Variants of a minibinder against a PaaI family thioesterase

The target was a PaaI family thioesterase from Chloroflexota.

Target sequence: MIGPRTSAPRTSAEWEATPFFREYHLRVDAIGEGYARLAARRESIKLRGARDGLNGGIVASLGEAAMRVCLASMLGDGERAGLTRELTVAFLSSARGDTSHVEARMMRKGGTLAVGDIELRNADTGELNAKIRVSCEVHRASSTPAT

Starting binder sequence: VNLKDLYKKIVVEEDGKTVYVDVLLKDDFEDPEDVRALMMHLFNQALANWGKARGGDARDAIEAGVPFVVSFRKN

Folding the sequences together gives this model.
Amino acid sequence: MIGPRTSAPRTSAEWEATPFFREYHLRVDAIGEGYARLAARRESIKLRGARDGLNGGIVASLGEAAMRVCLASMLGDGERAGLTRELTVAFLSSARGDTSHVEARMMRKGGTLAVGDIELRNADTGELNAKIRVSCEVHRASSTPAT
Amino acid sequence: VNLKDLYKKIVVEEDGKTVYVDVLLKDDFEDPEDVRALMMHLFNQALANWGKARGGDARDAIEAGVPFVVSFRKN
């Protein structure tokens, strides 16, 4: 894998070793081209106060993390993920499952912007708990800005 | 990290259907992990505030199904 210690993670193991994933004991179950699935166990999440389900902040953060994994799977040579510009969460029902699946699919990946669609579901029942949209900037590391 | 060191300004607006949180980040902000931490905090705060304004808590916002949008920009 290209890149020293500052390169974006690419494999499940690399992602699972990053601070957010370690703190919340997240697993990366699958990475495909423009696809990622994370698994989050409710009892492994450190945030307190949400006995009935995952709190909304963690739901949003899981979506953003899944998007980052998904986007990394589609970055070409000389491309890097940039700033997360926008994240939308529609909270549909409480995430009360023992395990939540967080699935990210790339909707559009351009030269300067990527948009992903993320769903958070109860891993046992399939119930959709949240629908999340994330847009991230994409940058070329070796070029000057053209437009 | 101190989350207040990451942004210059936060504006919260509601249009009756959606809650918007607009964040102007400091010029030198670069770390994606810090964005995620700030995002977690802002969502939790926005949900709690929405619920409290209506005599409840963050769970009421989740059950009401109100979409929340957080946007980040620099400059």
């Amino acid at each position: 894998m290209i890149g020293p210690r500052t390169s974006a993670p690419r494999t499940s193991a690399e992602w699972e070793a990053t601070p957010f994933f370690r703190e919340y004991h997240l697993r990366v179950d699958a990475i495909g081209e423009g696809y990622a699935r994370l698994a989050a166990r409710r009892e492994s999440i450190k945030l307190r106060g949400a006995r009935d389900g995952l709190n909304g902040g963690i739901v949003a953060s899981l979506g953003e993390a899944a998007m980052r994994v998904c986007l990394a799977s589609m970055l070409g040579d000389g491309e890097r993920a940039g700033l997360t510009r926008e994240l939308t969460v529609a909270f549909l029902s409480s995430a009360r499952g023992d395990t939540s699946h967080v699935e990210a699919r790339m909707m559009r990946k351009g030269g300067t912007l990527a948009v992903g669609d993320i769903e958070l579901r109860n891993a046992d029942t399939g119930e959709l708990n949240a629908k999340i949209r994330v847009s991230c900037e994409v940058h070329r590391a070796s070029s000057t800005p053209a437009t | 990290v101190n989350l207040k060191d990451l942004y210059k300004k936060i504006v919260v607006e509601e249009d009756g259907k959606t809650v918007y949180v607009d964040v102007l980040l400091k010029d030198d902000f670069e770390d994606p992990e810090d964005v995620r931490a700030l995002m977690m905090h802002l969502f939790n705060q926005a949900l709690a505030n929405w619920g409290k304004a209506r005599g409840g808590d963050a769970r009421d916002a989740i059950e009401a199904g109100v979409p929340f949008v957080v946007s980040f920009r620099k400059n």

Nothing was measured in the lab: the structures were computed, and each effect was judged from the predicted interface.

1. F43V replaced a phenylalanine in the binder's first helix that lay against target A60, L87, V89 and F91. The variant came out ahead of the starting design in the prediction and became the reference, the best design so far, on which subsequent trials were built. The valine rested on target G57, and its smaller bulk may have let the two helices sit together more comfortably.

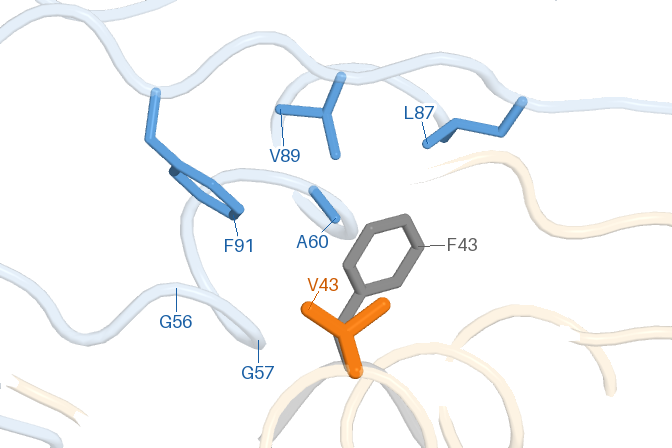
F43V beside target G56, G57, A60, L87, V89 and F91, with the old side chain gray, the new one orange and target residues blue. These views use one predicted model apiece and draw its polar contacts as dashes; only those that persist from model to model count as bonds in the text.

2. S71Y, in the binder's third strand, removed a serine that hydrogen-bonded to target E86. The modelled interface was about as good as before, and the reference stayed. The tyrosine leaned on E86 instead, so packing perhaps made up for the lost bond.

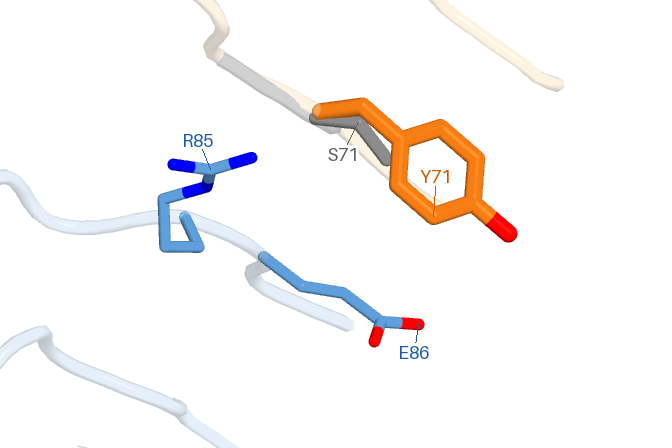
S71Y with target R85 and E86.

3. E63S took away a glutamate in the binder's second helix that formed a salt bridge with target R51. The prediction hardly moved, and the swap was set aside. Serine only grazed target A50, which suggested that this bridge added little, as is common for charge pairs exposed to water.

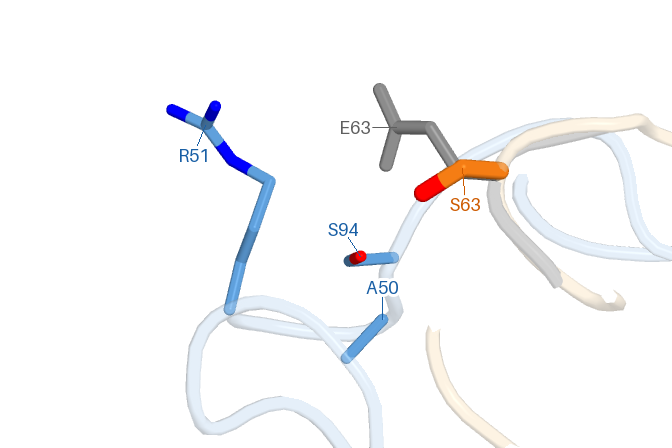
E63S near target A50, R51 and S94.

4. F72W enlarged a residue in the binder's third strand that touched target L83 and paired with the backbone of R85. This variant came out behind the reference. Tryptophan kept those contacts and added packing and a hydrogen bond to target T84, but binder F29 left target L83 and binder R36 lost its backbone bond to target S61. Accommodating the larger ring probably disturbed its neighbours.

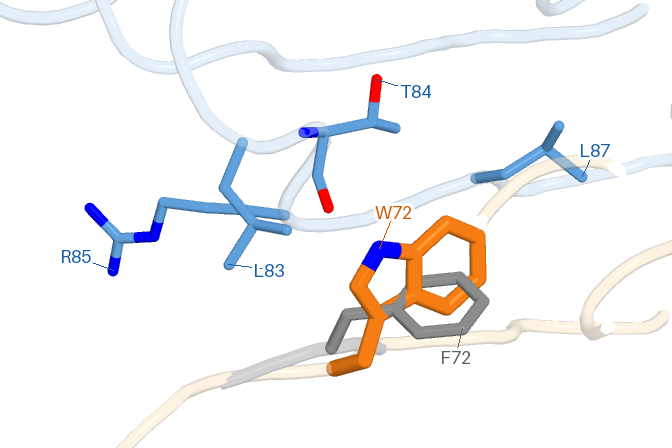
F72W among target L83, T84, R85 and L87.

5. R36E reversed a charge in the binder's first helix, where arginine lay along target F20, S61 and A65, bridged to E64 and sat near the positive R68. The modelled interface deteriorated. Glutamate still reached F20, but it packed less extensively and placed a negative charge beside E64, from which binder M39 also withdrew. Repulsion between the carboxylates was the likely cause.

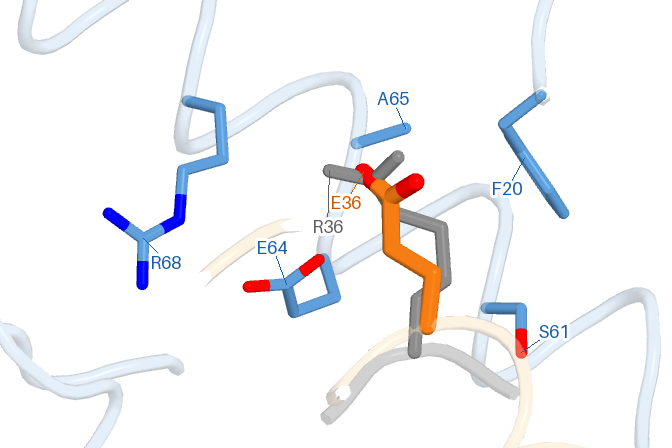
R36E with target F20, S61, E64, A65 and R68.

6. R36E+M39R combined that reversal, at the arginine paired with target E64, with a swap one turn further along, where methionine touched target A60, E64 and L87. The pair fell far behind in the prediction. Although the new R39 formed a salt bridge with E64, binder E36 remained close to the same acid, and binder M40 lost contact with target F20 and S61. Compared with R36E alone, M39R deepened the loss, perhaps because a charged group suited methionine's partly nonpolar site poorly.

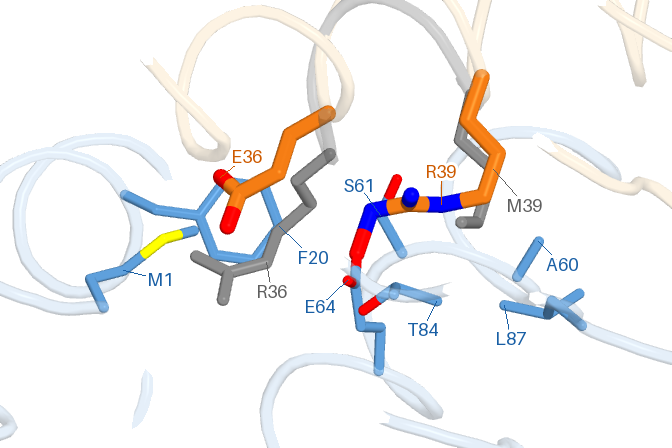
R36E+M39R with target residues including F20, A60, S61, E64 and L87.

7. E33A+F72V shortened a binder glutamate in the first helix that only brushed target T18 and F20, along with the phenylalanine that met target L83 and the R85 backbone. The modelled interface deteriorated sharply. The binder shifted on the target: A33 made no lasting contact, and V72 paired with the backbone of target L87 in place of R85. Losing the ring may have let the strand slip, though neither swap was tried alone.

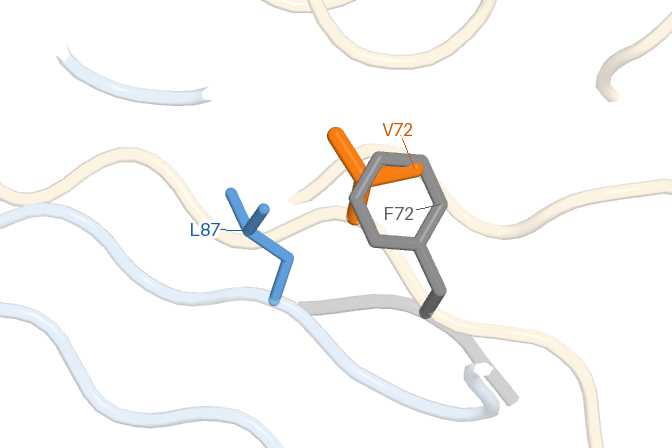
F72V and target L87, with the old binder laid onto the new pose.

8. V70W put a large ring on the binder's third strand, where valine shared a backbone hydrogen bond with target L87. The prediction placed it behind the reference. Tryptophan preserved the bond and packed against target L87 and V89, but binder P32, R36 and M39 each gave up a contact. The extra bulk seemed to have nudged the first helix out of its seat.

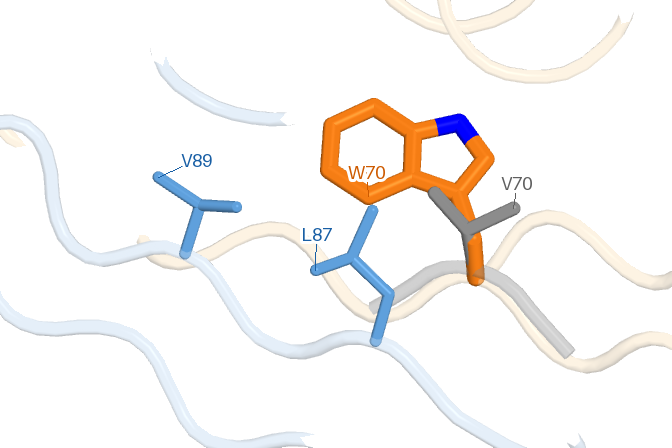
V70W beside target L87 and V89.

9. R36L made binder position 36 nonpolar, removing the arginine that packed along target F20, S61 and A65 and paired with E64. It came out level with the reference and was not kept. Leucine lay against the same residues, while binder E33 picked up contacts with target P19 and F20. The salt bridge thus looked dispensable, provided the replacement packed well and was not acidic.

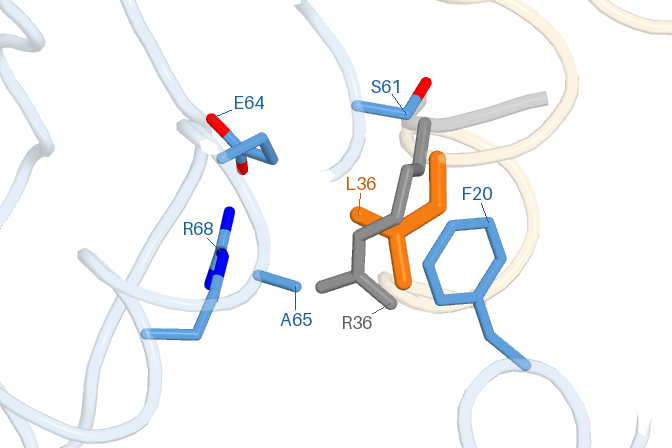
R36L among target F20, S61, E64, A65 and R68.

10. I62A+P67V trimmed an isoleucine in the binder's second helix that rested on target F91, and replaced a loop proline that scarcely reached target V89. There was no clear change in the prediction, so the reference stood. Alanine still touched F91, valine met target A90, and binder V66 gained a backbone hydrogen bond with F91. These gains could have offset the smaller side chain at 62, but the trial did not separate the effects.

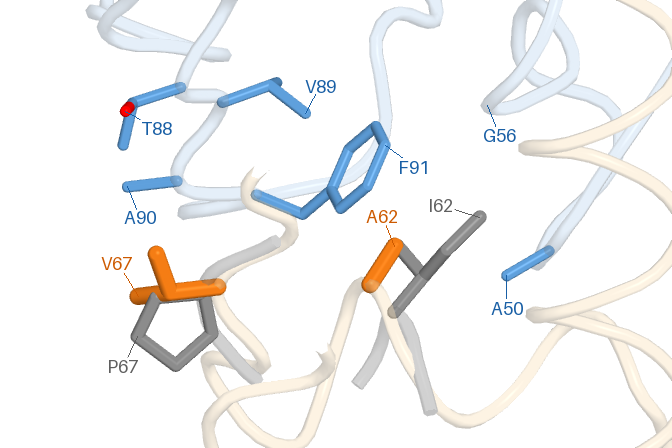
I62A+P67V with target A50, G56, T88, V89, A90 and F91.

11. F68V removed a ring from the binder's third strand, where phenylalanine packed against target F91 and paired with the backbone of V89. The modelled interface improved, and F43V+F68V became the reference. Valine kept the backbone bond without touching F91. Farther away, binder E33 engaged target P19 and F20, and binder M39 reached target S61. The local contacts did not explain the gain, though less bulk may have allowed the first helix to settle better.

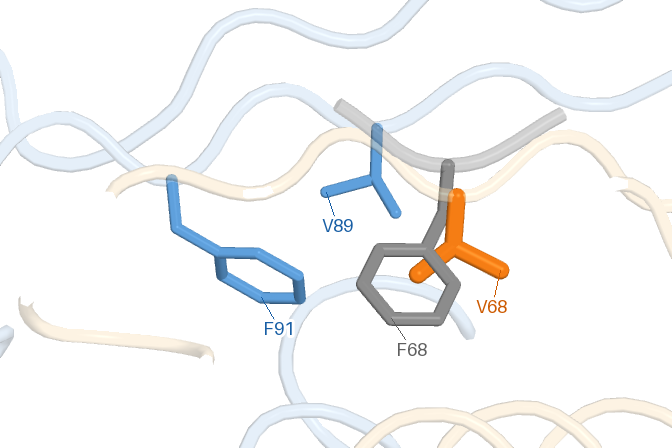
F68V next to target V89 and F91.

12. I62V took a single carbon from the binder isoleucine, which in this reference touched target A50 as well as F91. The prediction was essentially unchanged, and isoleucine was retained. Valine reached the same partners and was apparently large enough for the site.

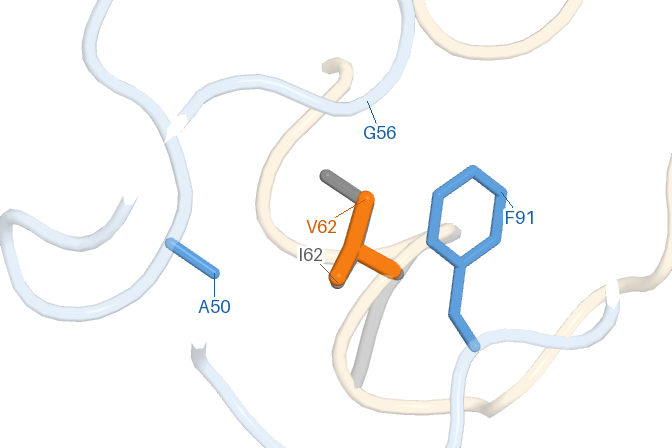
I62V with target A50, G56 and F91.

13. M40L exchanged a methionine in the binder's first helix that lay among target F20, Y24, G57, I58 and S61. The variant finished about even with the reference, which stayed. Leucine held on to G57, I58 and S61 and traded the aromatic partners for target L47. This largely nonpolar patch appeared to accept either shape.

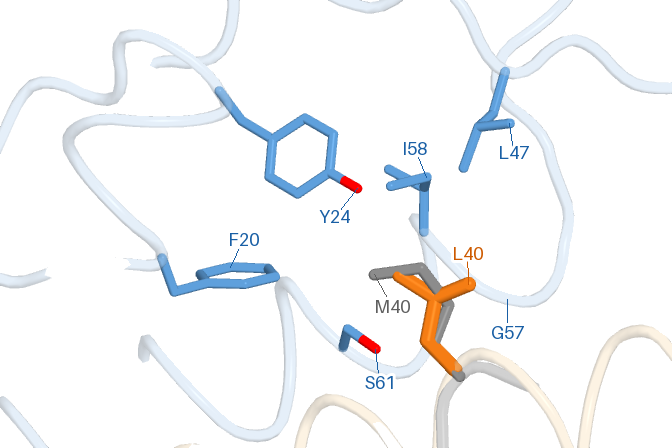
M40L amid target F20, Y24, L47, G57, I58 and S61.

14. R36M offered a long, uncharged side chain in place of the binder arginine that contacted target F20, S61 and A65 and bridged to E64. The modelled interface held steady, and the swap was not carried forward. Methionine packed against F20, E64 and A65, with a backbone bond to S61. As with leucine, nonpolar contact seemed a fair substitute for the salt bridge.

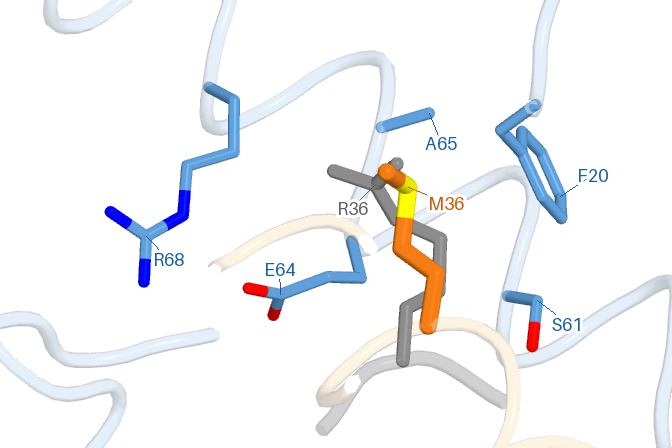
R36M beside target F20, S61, E64, A65 and R68.

15. V70P introduced proline where the binder's third strand hydrogen-bonded to the backbone of target L87. It came out far behind in the prediction. Proline made no persistent contact, and the binder moved to a different pose in which its V19 paired with target F91. Proline lacks an amide hydrogen and restricts the backbone, so it most likely broke the original strand pairing.

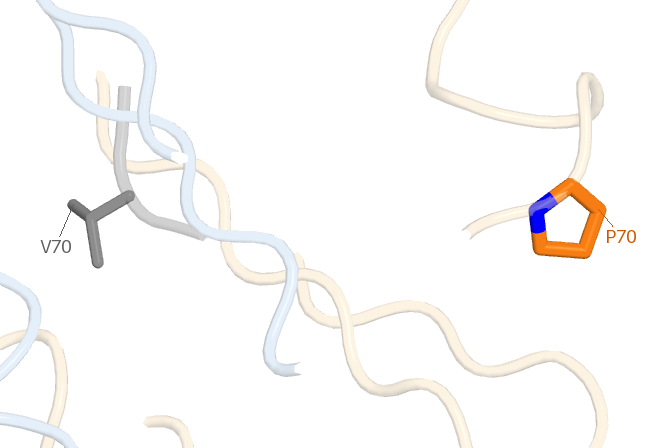
V70P with the old binder laid onto the new pose and no target residue close enough to draw.

16. I62A, this time alone, cut back the binder isoleucine that touched target A50 and F91. Relative to the reference, the modelled interface deteriorated. Alanine retained F91 but no longer reached A50, probably leaving the site underfilled. The same swap had been tolerated in trial 10, where either P67V or the ring still present at binder F68 may have compensated.

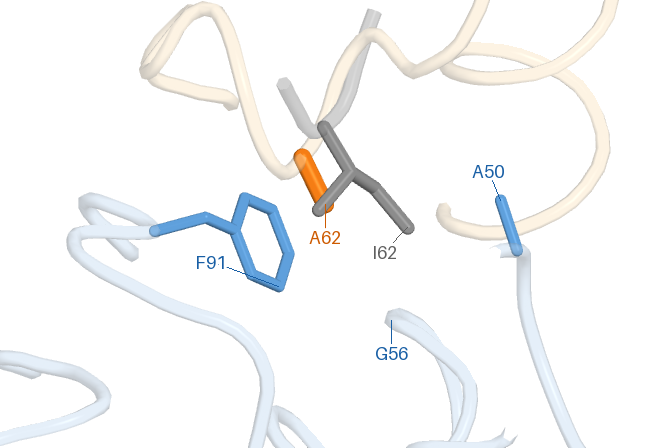
I62A near target A50, G56 and F91.

17. F29V+R59E changed a binder loop phenylalanine that had no stable target contact in this reference, and an arginine in the second helix that leaned on target A50. The pair came out ahead in the prediction and became the reference. Glutamate packed against target G49 and R51 and hydrogen-bonded to the R51 backbone. Valine only skimmed target L83, but binder P32 and V35 moved onto that leucine as binder L25 left it. An acid plausibly suited the neighbourhood of R51 better than another arginine, although the repacking around L83 could equally have mattered.

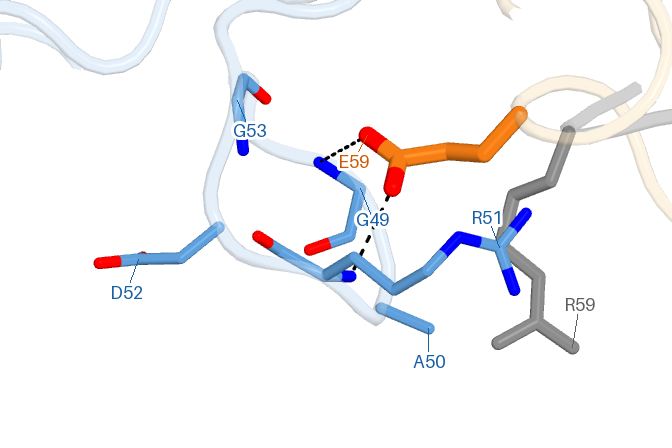
R59E with target G49, A50, R51, D52 and G53.

The best design overall carried F29V+F43V+R59E+F68V. It came out far ahead of the starting binder, and its interface was predicted with confidence.

Final binder sequence: VNLKDLYKKIVVEEDGKTVYVDVLLKDDVEDPEDVRALMMHLVNQALANWGKARGGDAEDAIEAGVPVVVSFRKN

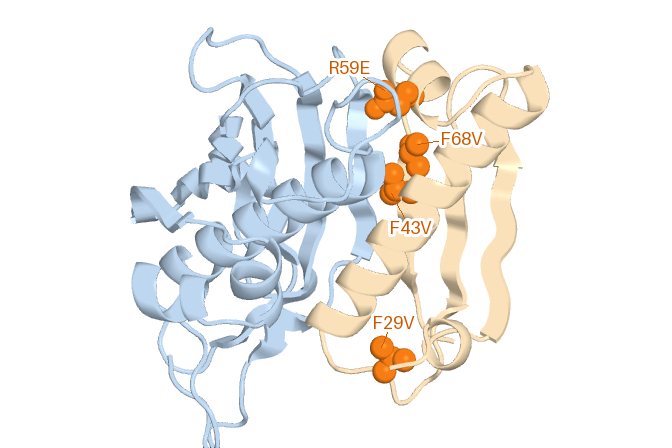
The whole final complex, with the target pale blue, the binder pale orange and the side chains that differ from the start as orange spheres.

Taken together, the predictions favoured a binder that laid a strand along the target's sheet and a helix against the adjoining surface. Binder positions 68, 70 and 72 paired with the backbones of target V89, L87 and R85. Valine suited 68 and 70, whereas tryptophan and especially proline at 70 were swaps to avoid. At 72, phenylalanine fared better than tryptophan, and valine appeared only in a pair that fell far behind.

In the binder's first helix, the predictions favoured valine over phenylalanine at 43, methionine at 39, and methionine or leucine at 40. Position 36 accepted arginine, leucine or methionine, but glutamate beside target E64 was disfavoured, all the more with arginine at 39. Binder N44 and L47, never varied, contacted target G57 and F91 respectively.

In the second helix, binder position 62 did best with isoleucine or valine against target F91. The favoured design also surrounded target R51 with the acidic binder residues D57, E59, D60 and E63, although E63 had been replaceable earlier and E59 was never tested alone. Across the site, the predictions favoured side chains that fitted snugly over larger ones that gained local contacts at their neighbours' expense.